An aspartate on a helical surface, with a methionine and a leucine close by, gave this site its most distinctive feature: a negative charge beside greasy side chains. The target was a MarR family winged helix-turn-helix transcriptional regulator from Kiloniella, and the binder was a nanobody. Proteins of this family typically bind DNA and control transcription.

Target sequence: MPLNPTDVTSCTCAGLRKATRLISQNYDATLKPSGLKATQYTLLATVHKTGALPMKQLASVLGMDRTTLTRNLKPVIHKGFIQNETDTDQRIRLVRITKEGTRALHEATPLWQVAQNRAIEVLGQKNWNSLMLVIDKISSEEE
Starting nanobody: QVQLQESGGGLVQPGGSLRLSCAASGTIRRLNFAGWYRQAPGKERELVASITSSGTTHYAESVEGRFTISRDNVKNTLYLQMNSLKPEDTAMYYCRDIFTDSWGQGTQVTVSS

Computed backbone of the complex, before any changes:
Amino acid sequence: MPLNPTDVTSCTCAGLRKATRLISQNYDATLKPSGLKATQYTLLATVHKTGALPMKQLASVLGMDRTTLTRNLKPVIHKGFIQNETDTDQRIRLVRITKEGTRALHEATPLWQVAQNRAIEVLGQKNWNSLMLVIDKISSEEE
Amino acid sequence: QVQLQESGGGLVQPGGSLRLSCAASGTIRRLNFAGWYRQAPGKERELVASITSSGTTHYAESVEGRFTISRDNVKNTLYLQMNSLKPEDTAMYYCRDIFTDSWGQGTQVTVSS
Repeated sequence: MPLNPTDVTSCTCAGLRKATRLISQNYDATLKPSGLKATQYTLLATVHKTGALPMKQLASVLGMDRTTLTRNLKPVIHKGFIQNETDTDQRIRLVRITKEGTRALHEATPLWQVAQNRAIEVLGQKNWNSLMLVIDKISSEEE
Repeated sequence: QVQLQESGGGLVQPGGSLRLSCAASGTIRRLNFAGWYRQAPGKERELVASITSSGTTHYAESVEGRFTISRDNVKNTLYLQMNSLKPEDTAMYYCRDIFTDSWGQGTQVTVSS
């Protein structure tokens, strides 16, 4: 059954979800020898770069709600790569990468680089640059 | 390469206020995770406040309630409103784009009677 000119093939949301799914599959496949999913690599790399930070701020940086972040943290906490710490004076949960997590991140980084280089090759450098600008705009709540 | 330029420092009396600005240039990409740091004489550089691209903030305990970090994504500019200033706030203040590890040259804030 044909759709109107405003059909779902032009839907921004549907398109981004499909692109995310396909790209994530490629990163996960390339990262498989490391034992990390792409989301877990990103989580470790983010906390490694930022240092310890509150759960609320980490969720914001990653574009996740707290429930999603908590769920994503569980496997890497179980593996000993990330730890939660509570500031006794302020009752703030800080998220920190461990030495074991830093080691796992460094071992996975060459595989991540392969996936990253292939993604840029498939898109082409110009399209990749434009995509990063679009992502920057989407990541901001101001319009 | 992002270039960061701070402004707005100066000499102020205890209890006074200053507003720092940090203009980002040299790239069309927006500041992402950004913050203000300070270094007092003889001390290590420390985080004062940070803000995500969507506006989620965090403050050092020593400044919470007195300082406010904000950003203007259109102007690609970071701000720090500093109220109720104390002599212990005297330091060189630096703007940082955390993920690129880019720093400004700093602006001096001096709080003395």

Residues were numbered sequentially along each chain, not by an antibody scheme. The aspartate was target D136, and its neighbors were M132 and L133. Serines S139 and S140 lay further along, while T50, Q57, S60 and V61 formed a second patch with K49 and K56. In the starting model, CDR1 of the binder faced D136 through R29, CDR2 covered Q57 and S60, and F99 in CDR3 reached T46, K49, T50 and V61.

Every structure and every outcome below was computed; no effect was tested in the laboratory. Each round was compared with the reference, meaning the best design up to that point.

## Round 1: S50D + S54G

S50D + S54G, compared with the reference, was predicted to preserve affinity for the target. Both positions were in CDR2. S50 had hydrogen-bonded to target Q57 through both its backbone and its side chain; D50 kept only the side-chain bond. S54 had bonded to S60 and lain against E141, whereas G54 made only slight contact with S139 and E142, glycine having no side chain to offer. Elsewhere, binder H58 gained contact with Q57, but E61 came near the like-charged D89. The contacts did not settle why the balance came out level. The reference was unchanged.

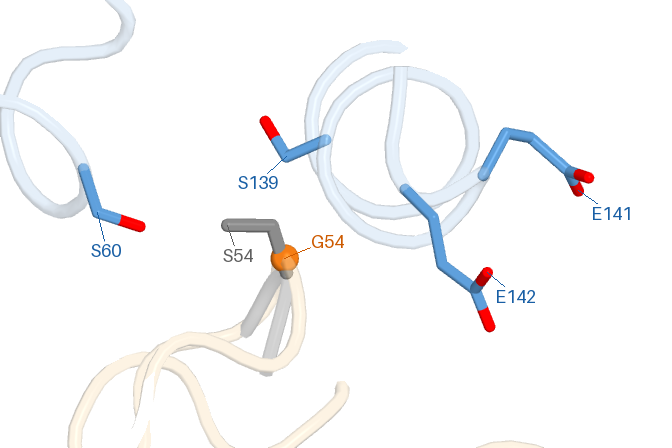
Close-up of S54G, with the old side chain in gray, the new one in orange, and target residues S60, S139, E141 and E142 in blue. The close-ups each come from a single predicted structure, whose polar contacts are dashed; the discussion ignores those that don't recur across predictions.

## Round 2: F33L + S53V

The F33L + S53V variant's predicted affinity for the target increased greatly. In CDR1, F33 had spread across T50, L53, Q57 and V61; L33 touched only T50. In CDR2, S53 had hydrogen-bonded to the backbone of S139, and V53 instead lay against S139 and S140. Binder R29 gained contact with D136, and R30 gained both contact with D136 and a backbone hydrogen bond to it. The closer approach of two arginines to an acidic residue probably helped, though the share of each substitution was unresolved. Both were carried forward in the new reference.

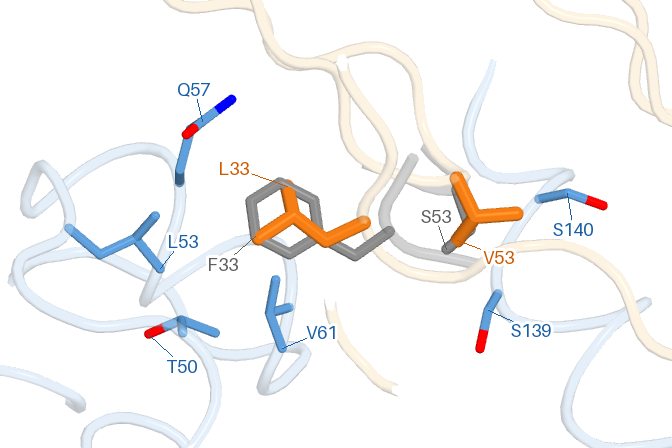
Close-up of F33L and S53V with target residues T50, L53, Q57, V61, S139 and S140.

## Round 3: T57S + I98Q

T57S + I98Q, applied to this binder, was predicted to yield a looser binder of the target. In CDR2, residue 57 touched Q57 only lightly before and after. In CDR3, I98 had rested on T50; Q98 stayed there and added a side-chain hydrogen bond to the T50 backbone. Neighboring F99, however, lost its contact with T46. One inference is that the polar amide's new bond did not repay the loss of greasy surface. The reference stood.

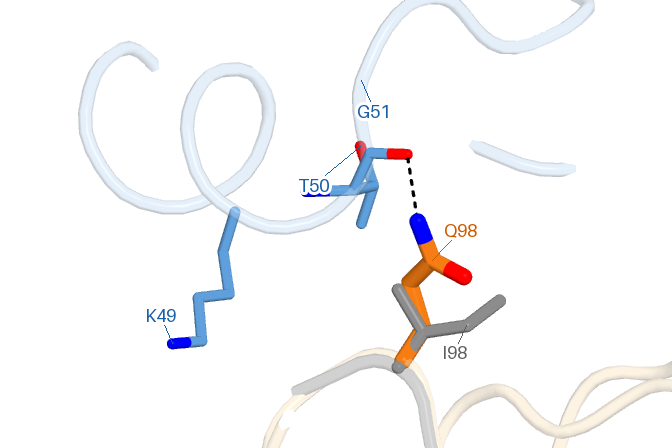
Close-up of I98Q with target residues K49, T50 and G51.

## Round 4: I28L + H58Y

I28L + H58Y, compared with the reference, was predicted to reduce affinity for the target. I28, in CDR1, had lain against L133, a contact L28 did not hold in this model. H58, in CDR2, had touched P54 and Q57; Y58 kept both, reached I92 and hydrogen-bonded to D87. Meanwhile R30 lost its backbone bond to D136, and V53 lost S139. The tyrosine's gains apparently did not make up for the losses around CDR1, but the pair could not be separated. Neither substitution was kept.

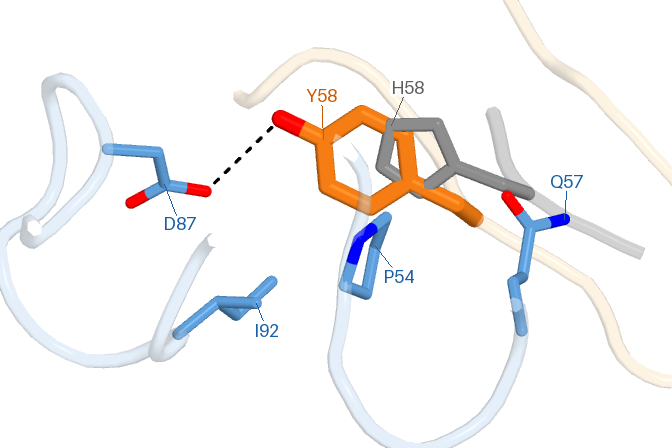
Close-up of H58Y with target residues P54, Q57, D87 and I92.

## Round 5: R29Y + I98N

The R29Y + I98N variant's predicted affinity for the target decreased greatly. R29, in CDR1, had formed a salt bridge with D136 and lain against M132; Y29 made only a slight contact with D136. In CDR3, N98 exchanged the contact of I98 with T50 for a side-chain hydrogen bond to the T50 backbone. I28 also lost L133, and V53 lost S139. A likely contributor was charge, since neutral tyrosine cannot form a salt bridge with D136. The reference remained in place.

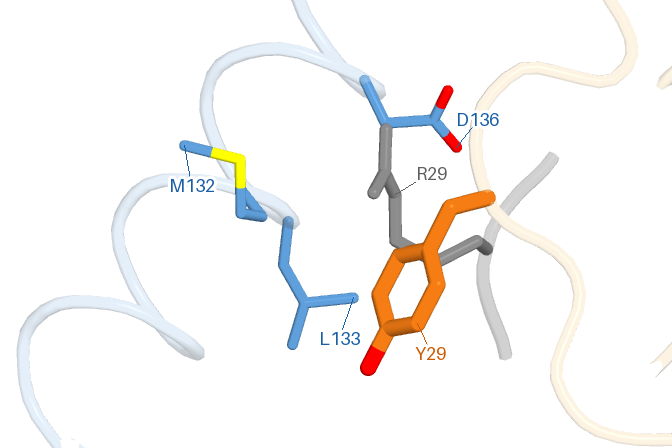
Close-up of R29Y with target residues M132, L133 and D136.

## Round 6: R29I + N32D

R29I + N32D, applied to this binder, was predicted to yield a much looser binder of the target. Both positions were in CDR1. I29 held no steady contact in place of the arginine's salt bridge with D136 and its contact with M132. N32 had touched V61 lightly, and D32 lost even that. R30 gained a salt bridge with D136 but gave up its backbone bond there and its hydrogen bond to S140, while I28 lost L133. Isoleucine, like tyrosine before it, brought no positive charge to D136, which may have mattered. The reference was retained.

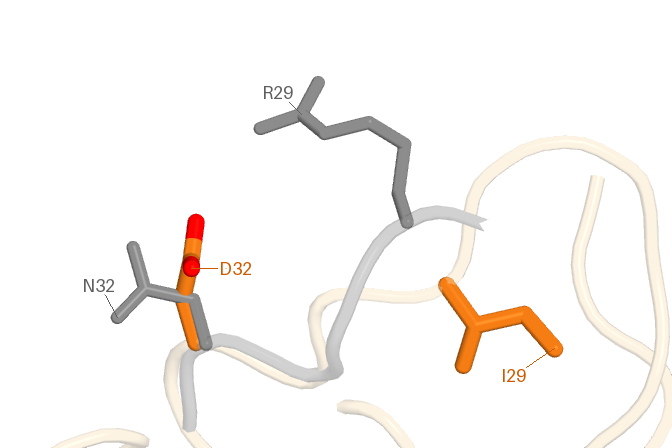
Close-up of R29I and N32D, with the old binder laid onto the new pose and no target residue near enough to be drawn.

## Round 7: L33Y + T56E

L33Y + T56E, compared with the reference, was predicted to reduce affinity for the target greatly. In the reference, L33 of CDR1 rested on T50. T56 of CDR2 lay against K56, Q57 and S60, with a backbone hydrogen bond to Q57 and a side-chain bond to S60. Glutamate near the positively charged K56 might have seemed attractive, but the model gave no dependable placement for the variant. Its contacts therefore could not explain the result. The reference did not change.

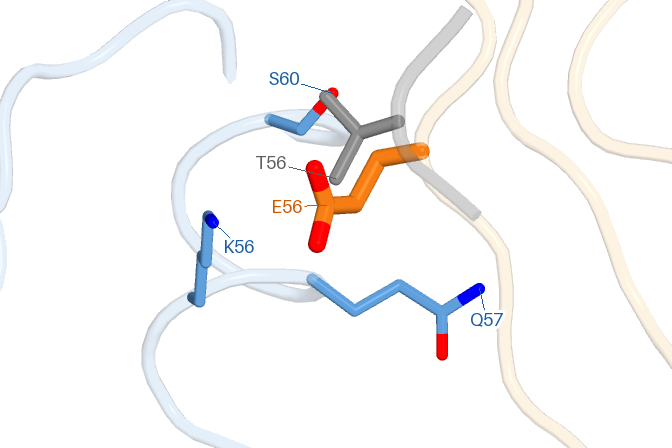
Close-up of T56E with target residues K56, Q57 and S60.

## Round 8: I28A + F99Y

The I28A + F99Y variant's predicted affinity for the target decreased greatly. In CDR1, A28 kept only a slight touch on L133, where I28 had rested firmly. In CDR3, F99 had reached T46, K49, T50 and V61, and Y99 held only T50. R29 lost M132, and R30 lost its contact with D136. Alanine's smaller side chain offers less greasy surface to L133, a plausible part of the loss. Neither substitution was adopted.

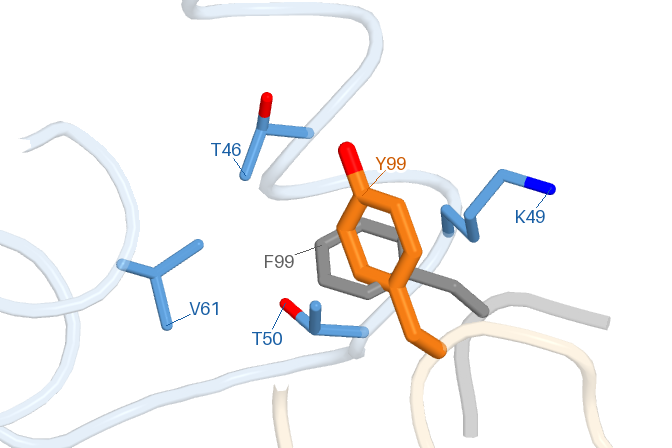
Close-up of F99Y, made together with I28A, with target residues T46, K49, T50 and V61.

## Round 9: R30Q + F99Y

R30Q + F99Y, applied to this binder, was predicted to yield a looser binder of the target. In CDR1, Q30 kept the backbone bond to D136 and contact with it, but lost the arginine's contact and hydrogen bond with S140. In CDR3, Y99 bonded to T46 and still touched T50, yet lost K49 and V61. N73 of the binder newly touched S140. Glutamine lacks arginine's positive charge, so it may have suited D136 less well. The reference was kept.

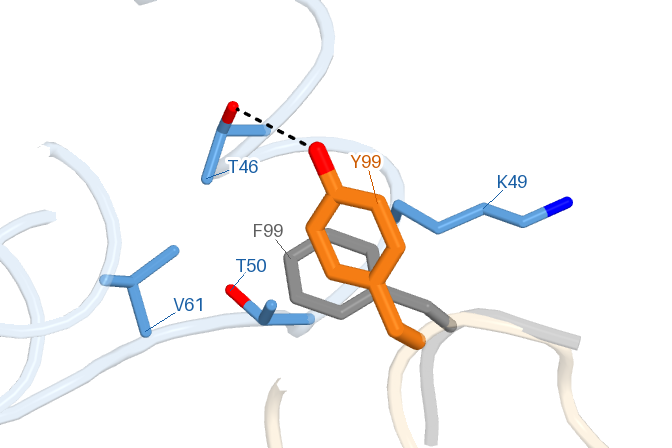
Close-up of F99Y, made together with R30Q, with target residues T46, K49, T50 and V61.

## Round 10: I28F + D101G

I28F + D101G, compared with the reference, was predicted to reduce affinity for the target greatly. I28 of CDR1 had lain against L133, while D101 of CDR3 had no steady target contact to lose. The variant's modelled position was too uncertain to read, so the contacts offered no explanation. The reference carried over unchanged.

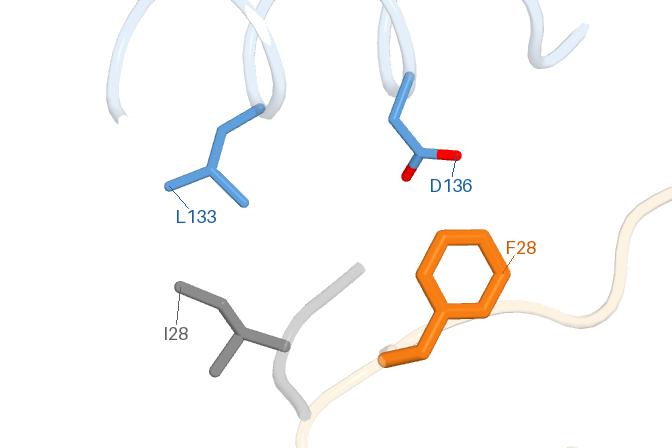
Close-up of I28F with target residues L133 and D136.

## Round 11: T52I + S54L

The T52I + S54L variant's predicted affinity for the target decreased greatly. Both positions were in CDR2, and in the reference both side chains hydrogen-bonded to S60, with T52 also lying against Q57 and S60. Isoleucine and leucine cannot form such side-chain bonds, which probably contributed, although no trustworthy pose was available to confirm it. The reference stayed.

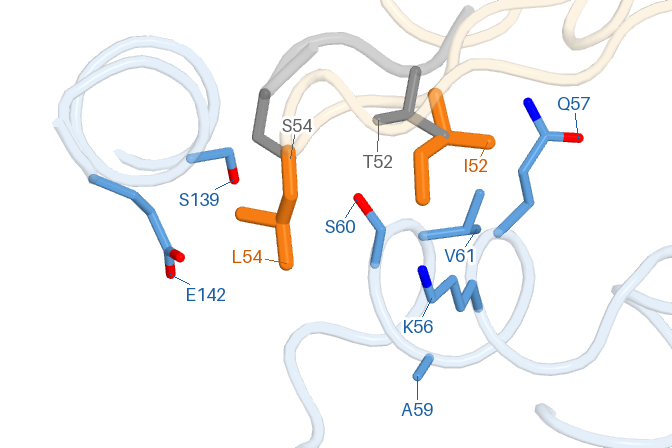
Close-up of T52I and S54L, with the variant laid onto the earlier design's pose, near target residues K56, Q57, A59, S60, V61, S139 and E142.

## Round 12: R29L + T56Q

R29L + T56Q, applied to this binder, was predicted to yield a much looser binder of the target. The first substitution removed the CDR1 arginine that paired with D136. The second replaced the CDR2 threonine that contacted K56, Q57 and S60. The new binding position was unreliable, but loss of the positive charge opposite D136 was again a reasonable suspect. Neither substitution was kept.

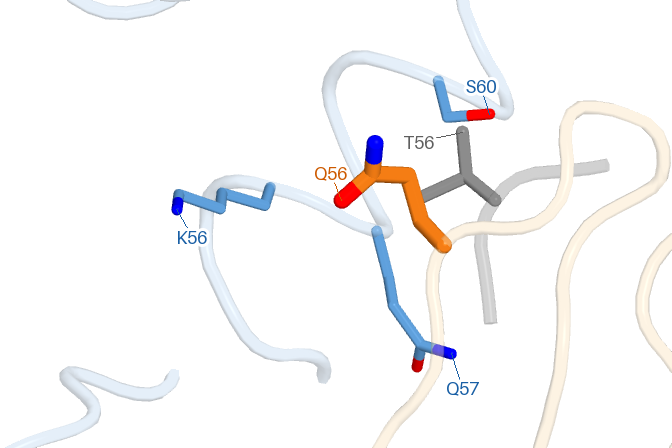
Close-up of T56Q with target residues K56, Q57 and S60.

## Round 13: V53S + F99L

V53S + F99L, compared with the reference, was predicted to enhance affinity for the target. In CDR2, V53 had lain against S139 and S140; S53, the original residue restored, hydrogen-bonded to E143. In CDR3, L99 only grazed T46, K49 and V61, far less than F99 had covered. Elsewhere, N32 and L33 moved onto V61, and the R96 side chain bonded to the K49 backbone, while R30 lost its contact with D136 and its bond to S140. The smaller leucine may have let the neighboring residues settle closer. Both substitutions entered the new reference.

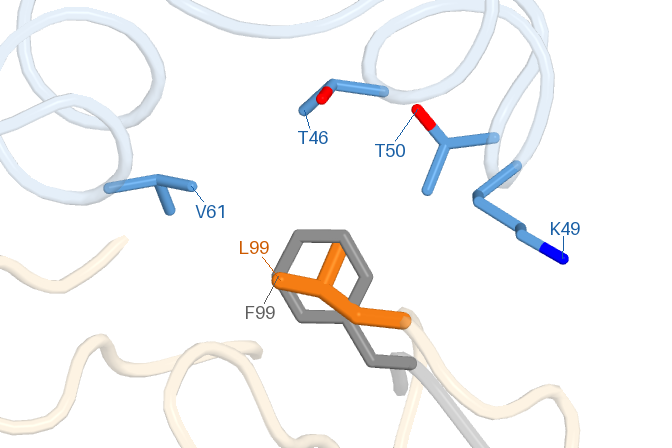
Close-up of F99L with target residues T46, K49, T50 and V61.

## Round 14: I28L + T56V

The I28L + T56V variant's predicted affinity for the target increased. In CDR1, L28 kept the contact with L133 that it had lacked in round 4. In CDR2, T56 had touched K56 and Q57 with a backbone bond to Q57; V56 retained all of this and added contact with S60. Valine's greasy side chain plausibly suited this packed spot, though I28L may have shared the effect. Both were carried forward.

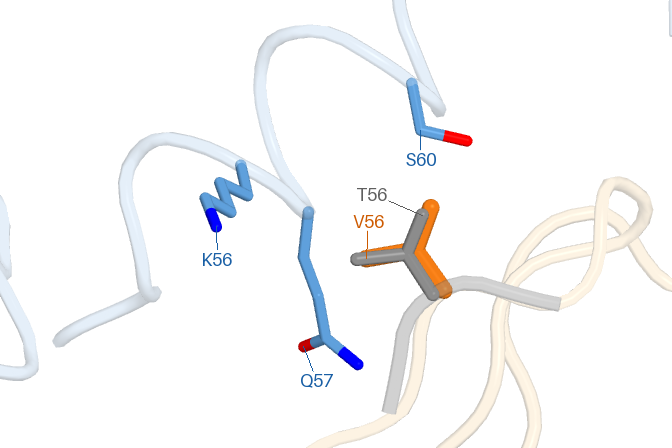
Close-up of T56V with target residues K56, Q57 and S60.

## Round 15: S50H + T57S

S50H + T57S, applied to this binder, was predicted to yield a much looser binder of the target. Both positions were in CDR2. H50 kept a side-chain bond to Q57 and lay against it, but lost the backbone bond S50 had made. Residue 57 again touched Q57 only lightly. N32 lost V61 altogether, while R30 regained its bond to S140 and L33 its contact with T50. D50 had also lost the backbone bond in round 1 without an overall penalty, so histidine's greater bulk was a more likely problem. The reference was unchanged.

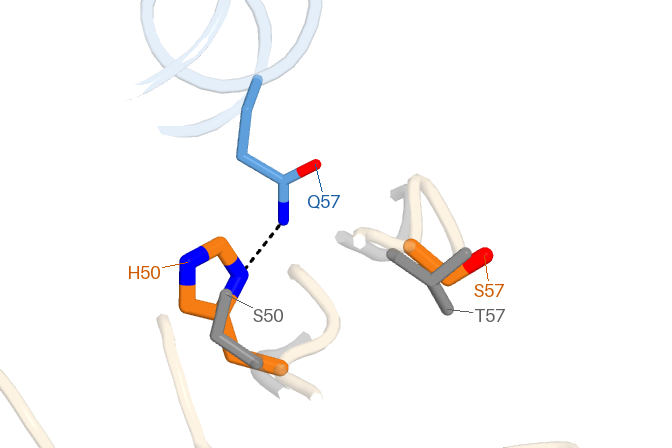
Close-up of S50H and T57S with target residue Q57.

## The final design

The best design was the one reached in round 14. It differed from the start by I28L, F33L, T56V and F99L, and its predicted affinity was far better.

Final nanobody: QVQLQESGGGLVQPGGSLRLSCAASGTLRRLNLAGWYRQAPGKERELVASITSSGVTHYAESVEGRFTISRDNVKNTLYLQMNSLKPEDTAMYYCRDILTDSWGQGTQVTVSS

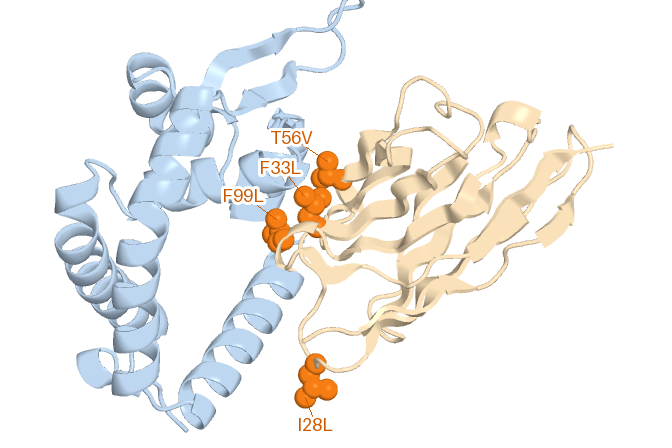
The whole final complex, with the target in pale blue, the binder in pale orange, and the side chains that differ from the start as orange spheres.

## What this target wants from a binder

Every round paired two substitutions, so these lessons are what the predictions favored, not isolated effects. Near D136, they favored arginine at binder position 29: tyrosine, isoleucine and leucine there all came with large losses. Arginine at 30 also looked useful, reaching D136 through its backbone and, in the final model, E143 through its charge. Position 28 favored a mid-sized aliphatic residue against L133; alanine and phenylalanine accompanied large losses, and leucine had mixed results.

Around Q57 and S60, the predictions favored small, hydrogen-bonding residues at 50, 52 and 54. Aspartate at 50 and glycine at 54 were tolerated together, but histidine at 50 and the greasy pair at 52 and 54 were not. Position 56 favored valine over glutamate or glutamine. Serine and valine at 53 each appeared in an improved design, leaving that choice open.

Near T50 and V61, leucine at 33 and 99 was favored over tyrosine, and isoleucine at 98 over glutamine or asparagine. Above all, the predictions advised against giving up the positive charge facing D136, or putting bulk where CDR2 met Q57.